User: The target is a Tol-pal system-associated acyl-CoA thioesterase from Alphaproteobacteria, possibly one domain of it.

Target sequence: MSLPALDDRNFDADRQHWIEVRVYYEDTDFTGMVYHANYLRFFERGRSDCLRDAGVSHQDLLNREDPAAFTLTRVAVDYKRAAKVDDLLQIRTRYLGLDGPRFLFRQACLRDGNLIAEGEITAVMIHADGRPRRPVREMMDTLAAFRWTGADG

Starting minibinder, 80 residues: MSEFKDVKAKLIGYEDGLLILEINGEERRFRVLRQDVYKDGRYVFEVEDAETGEKLRFELTKEEEEEGDQAVEQAYAEEQ

Where does it sit?

Reply: The binder's third strand pairs with the target strand spanning Thr73 to Tyr79. Its first strand and helix meet a neighbouring patch that includes target Asp29, Phe30 and Tyr35. All structures and binding effects here are predictions, and experiments might disagree.

User: Is Lys39→Ala/Ala75→Gln in the binder deleterious to binding?

Reply: No, it is predicted to be advantageous, and becomes the parent sequence, the best so far and the base for further mutations. Loop residue 39 keeps its backbone hydrogen bond and packing with target Thr73. On the helix, Gln75 reaches target Phe30, where alanine had no steady contact. Either mutation could be responsible.

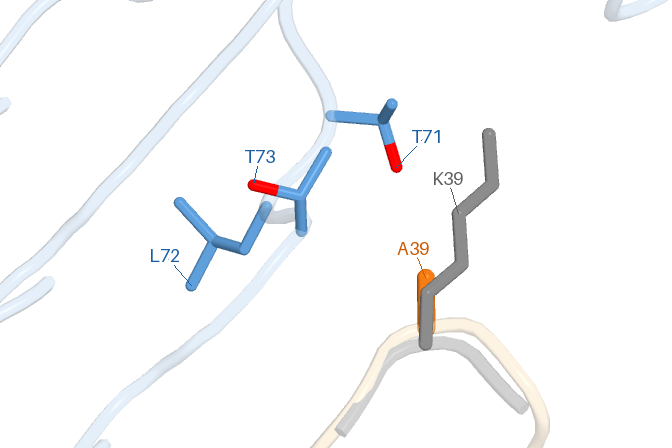
Lys39→Ala beside target Leu72 and Thr73, with the old side chain gray, the new one orange and target residues blue. Only one of the repeated predictions is pictured each time, with dashes for its possible hydrogen bonds; the description keeps to bonds found in a majority of the models.

User: Does Glu15→Met/Leu33→Ile/Ala39→Ser/Val72→Ala make a better or a worse binder?

Reply: Neither; predicted binding stays comparable, and the parent sequence stands. Binder positions 33 and 39 keep their backbone hydrogen bonds, and position 15 still only grazes the target. Ala72 loses valine's packing against target Tyr35, at a cost that may be small or offset.

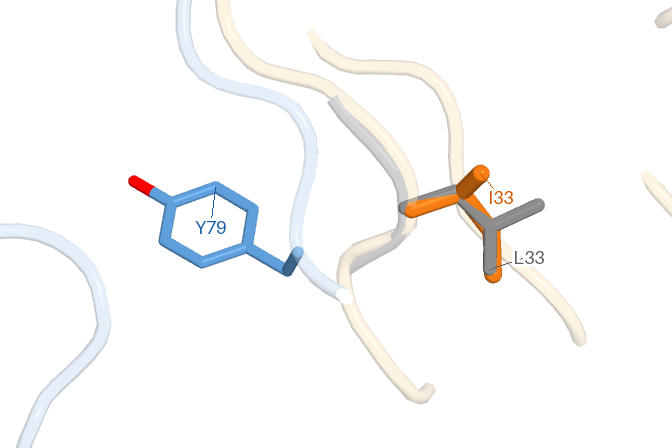
Leu33→Ile beside target Tyr79.

User: Is the binder worse after Arg34→Gln?

Reply: Yes, it is predicted to bind worse. Arg34, on the pairing strand, lies against target Asp78 and forms a salt bridge with it. Glutamine offers only a hydrogen bond, suggesting that the charge pair is worth having despite the nearby positive charge of target Arg74.

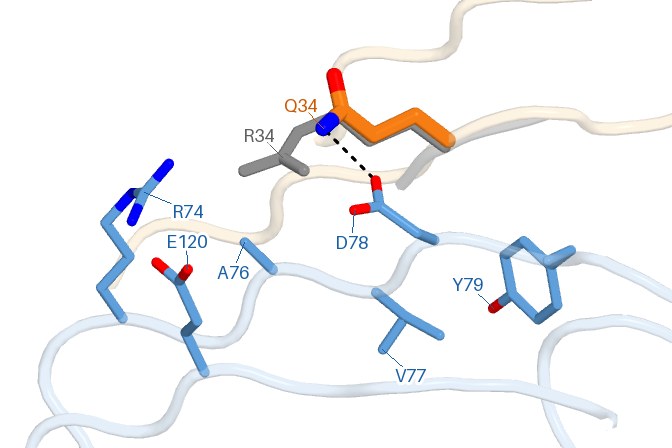
Arg34→Gln with target Arg74, Asp78 and Glu120.

User: Is the Arg34→Ile variant a stronger binder than the parent sequence?

Reply: No, it is predicted to be far weaker. Isoleucine cannot form the salt bridge to target Asp78, which plausibly contributes, but the variant cannot be placed reliably on the target, so its contacts are unknown.

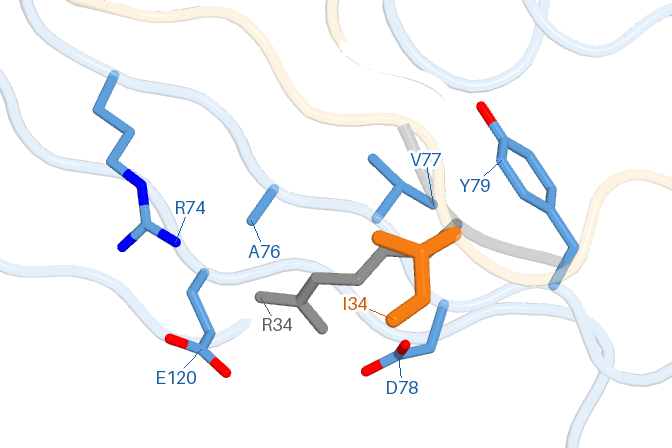
Arg34→Ile laid onto the earlier design's pose, near target Arg74 and Asp78.

User: Is the Tyr76→Lys variant predicted to bind more strongly?

Reply: Yes, modelled binding is stronger, and this becomes the parent sequence. On the binder helix, tyrosine only brushed target Tyr25. Lysine hydrogen-bonds to the backbone of target Tyr25 and Thr28 and lies along Thr28, Asp29 and Phe30; its flexible chain and amino group probably suit the carbonyls there. Binder Glu15 also gains packing with target Phe30, and binder Asp16 a backbone hydrogen bond to target Thr31.

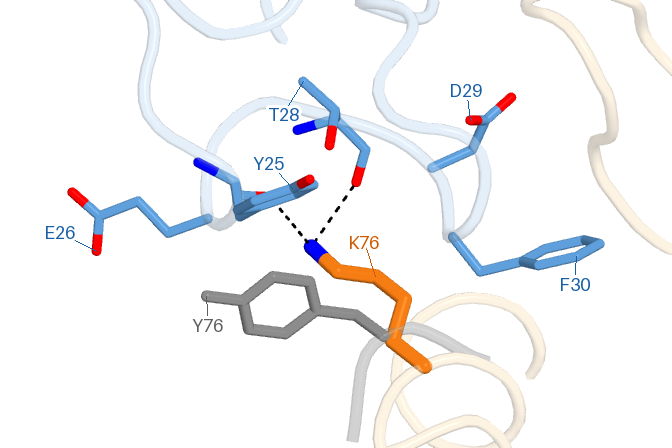
Tyr76→Lys with target Tyr25, Thr28, Asp29 and Phe30.

User: Would Tyr14→Leu/Arg34→Thr/Asp69→Met/Lys76→Leu disrupt binding?

Reply: Yes, predicted binding suffers. Thr34 loses the salt bridge to target Asp78, and Leu76 loses the hydrogen bonds to the target backbone. On the first strand, Leu14 touches target Tyr35 but no longer His36, while binder position 69 stays marginal. The lost polar contacts are likely causes, though no mutation is isolated.

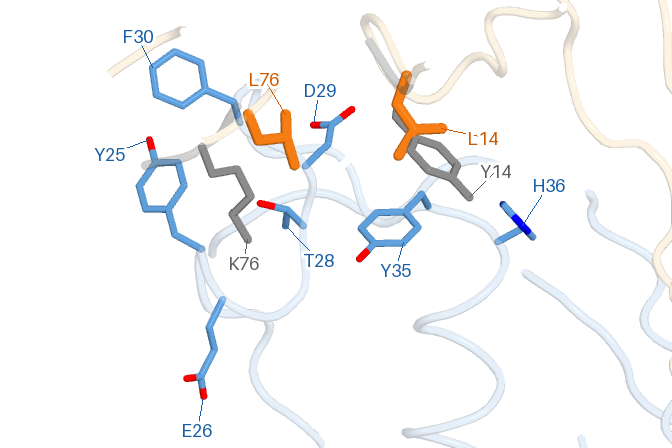
Lys76→Leu and Tyr14→Leu with target Thr28, Phe30, Tyr35 and His36.

User: Is Gln35→Leu deleterious?

Reply: No, it is computed to be advantageous and joins the parent sequence. This pairing-strand residue keeps its backbone bond to target Val77 and trades hydrogen bonds with target His36 and Tyr79 for packing against Tyr79. Covering that aromatic ring may be worth more than the polar contacts. Elsewhere, binder Asp69 gains a salt bridge to target Arg41.

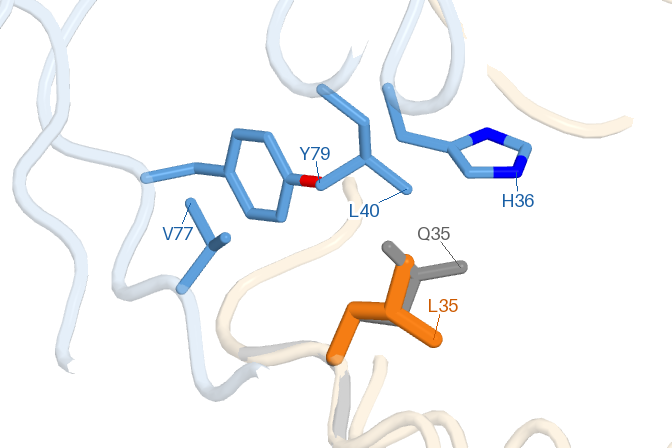
Gln35→Leu among target His36, Leu40, Val77 and Tyr79.

User: Does Arg34→Met/Lys76→Val turn this into a better or a worse binder?

Reply: A far worse binder, by prediction. Met34 hardly reaches the target strand and has no charge to pair with its Asp78. Val76 retains contact with target Phe30 but none of lysine's hydrogen bonds. Removing two polar anchors together probably explains the large drop.

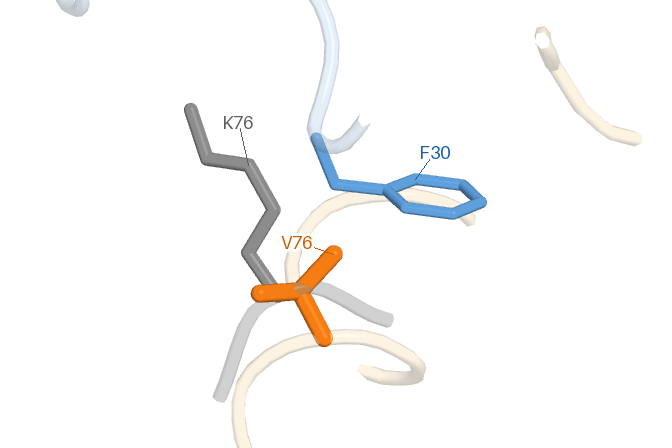
Lys76→Val near target Phe30, with the old binder laid onto the new pose.

User: Is the binder worse after Leu33→Ile alone?

Reply: No, it is expected to bind about the same, so leucine stays. Both residues hydrogen-bond to target Tyr79 through the backbone, a contact this conservative swap leaves intact.

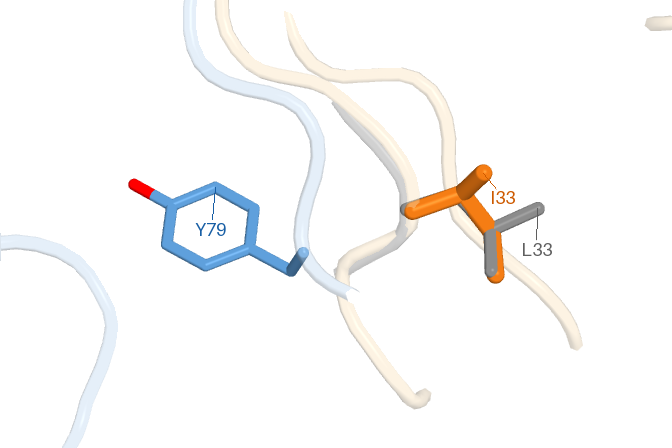
Leu33→Ile next to target Tyr79.

User: Is the Gln75→Phe variant stronger than the parent sequence?

Reply: No, it is modelled as weaker. Both side chains rest against target Phe30, so the contacts do not explain the loss. Offering an aromatic partner to an aromatic residue is no guarantee of a gain.

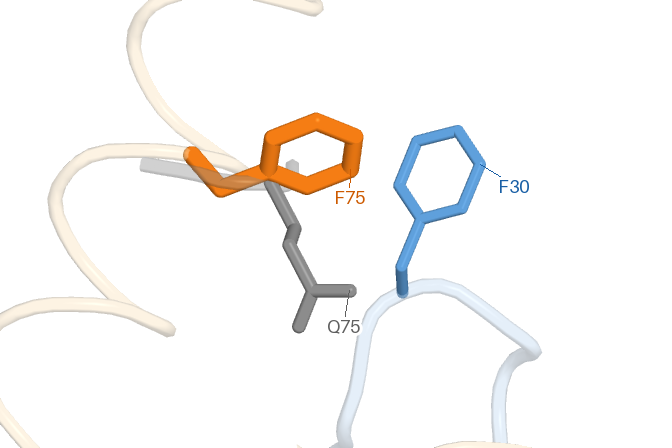
Gln75→Phe beside target Phe30.

User: Is the Asp16→Glu/Lys76→Ala variant predicted to bind more strongly?

Reply: No, the prediction is weaker binding. Ala76 cannot hydrogen-bond to target Tyr25, Glu26 and Thr28 as lysine does, and scarcely meets Phe30. In the binder loop, Glu16 loses the backbone hydrogen bonds to target Asp29 and Thr31. Both mutations seem to loosen the hold on the same target segment.

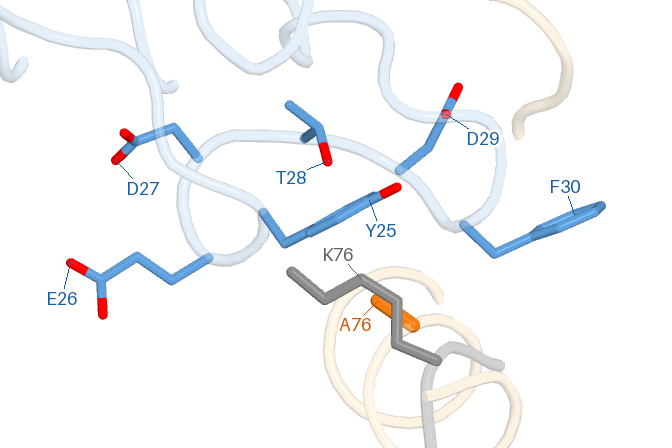
Lys76→Ala with the target segment from Tyr25 to Phe30.

User: Would Leu33→Ser/Val72→Gln disrupt binding?

Reply: Yes, computed binding is impaired. Ser33 still pairs with target Tyr79, and Gln72 still touches target Asp29 and Tyr35, although binder Glu65 loses a hydrogen bond to target His36. The local contacts give no clear reason; replacing two hydrophobic side chains with polar ones may weaken packing.

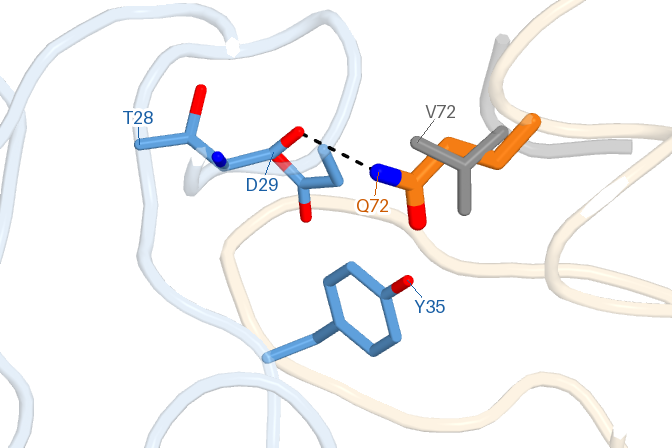
Val72→Gln with target Thr28, Asp29 and Tyr35.

User: Is Ala39→Ile deleterious?

Reply: Yes, it is predicted to be deleterious. The backbone bond and packing with target Thr73 persist, leaving the result unexplained by contacts. A bulky, beta-branched side chain may fit this binder loop poorly.

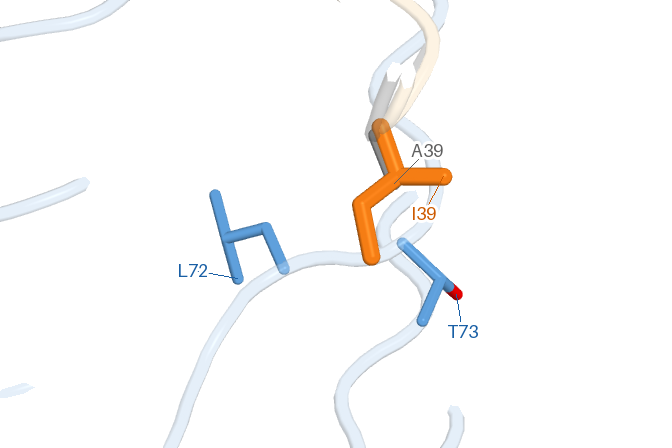
Ala39→Ile beside target Leu72 and Thr73.

User: Does Phe45→Tyr/Glu79→His give a better or a worse binder?

Reply: A better binder in the predictions, and both mutations enter the parent sequence. On the fourth strand, Tyr45 keeps the ring packing against target His36 and adds a hydrogen bond to it. On the helix, His79 contacts target Phe30 as glutamate did. Binder Tyr14 gains hydrogen bonds to the backbone of target Val34 and His36, while binder Glu65 and Asp69 lose their links to target His36 and Arg41. The new hydroxyl may help, but its effect is not isolated.

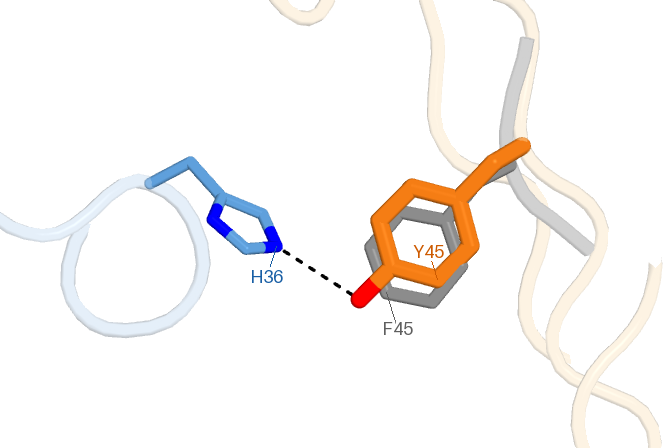
Phe45→Tyr beside target His36.

User: Is the binder worse after Glu65→Asp?

Reply: No, modelled binding is about the same, and the parent sequence is kept. This helix glutamate only skims target Tyr35, His36 and Ala37. The shorter aspartate makes no steady contact, so apparently there is little to lose.

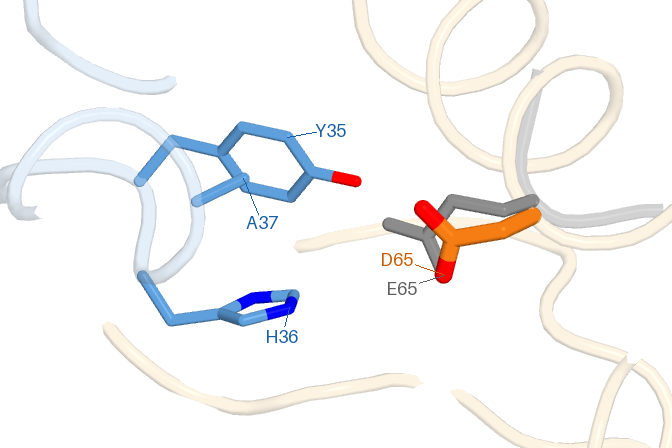
Glu65→Asp near target Tyr35, His36 and Ala37.

User: Is the Leu11→Met/Tyr14→Phe/Leu35→His/Asp36→Glu variant stronger than the parent sequence?

Reply: Yes, it is predicted to be stronger, and it is carried forward. Binder His35 keeps its contacts with target Val77 and Tyr79 and adds packing against target His36. Binder Glu36 preserves the salt bridge to target Arg74. Phe14 loses tyrosine's hydrogen bonds but still lies against target Asp29, Tyr35 and His36, and binder Met11 remains peripheral. The broader packing at position 35 could contribute, but the credit cannot be divided.

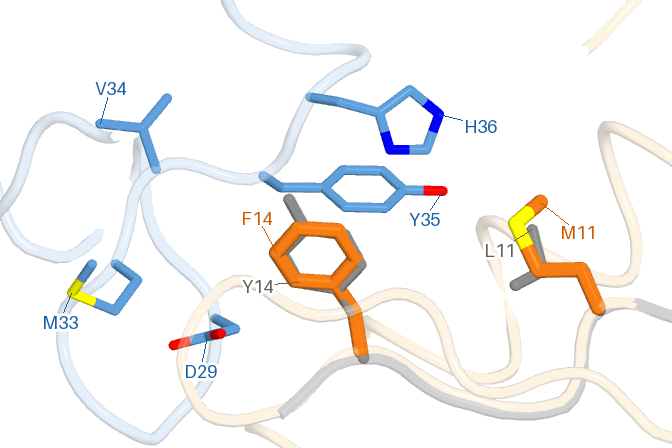
Tyr14→Phe and Leu11→Met with target Asp29, Val34, Tyr35 and His36.

User: Which design is best overall?

Reply: That last variant, which has a confidently modelled interface and is predicted to bind far better than the start. It carries Leu11→Met/Tyr14→Phe/Gln35→His/Asp36→Glu/Lys39→Ala/Phe45→Tyr/Ala75→Gln/Tyr76→Lys/Glu79→His.

Final sequence: MSEFKDVKAKMIGFEDGLLILEINGEERRFRVLRHEVYADGRYVYEVEDAETGEKLRFELTKEEEEEGDQAVEQQKAEHQ

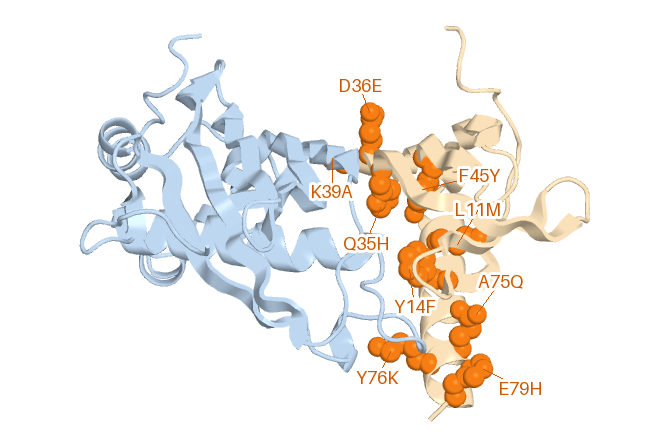
The final complex, with the target pale blue, the binder pale orange and side chains that differ from the start as orange spheres.

User: What does this target want from a binder?

Reply: The predictions favor a strand whose backbone pairs with target Thr73 to Tyr79, here through binder positions 33, 35, 37 and 39. Along it, they favor arginine at 34 facing target Asp78, leucine or histidine at 35 against target Tyr79, and a small residue at 39. An acidic residue at 36 pairs with target Arg74, and position 33 accepts leucine or isoleucine.

At the neighbouring patch, they favor lysine at binder position 76, bonding to the backbone of target Tyr25, Glu26 and Thr28. The best design also sets aromatic rings at 14 and 45 against target His36, and Gln75 and His79 against target Phe30, though support for these comes largely from combined mutations.

They argue against uncharged replacements for binder Arg34 or Lys76, phenylalanine at 75, isoleucine at 39, and polar residues at 33 and 72 together.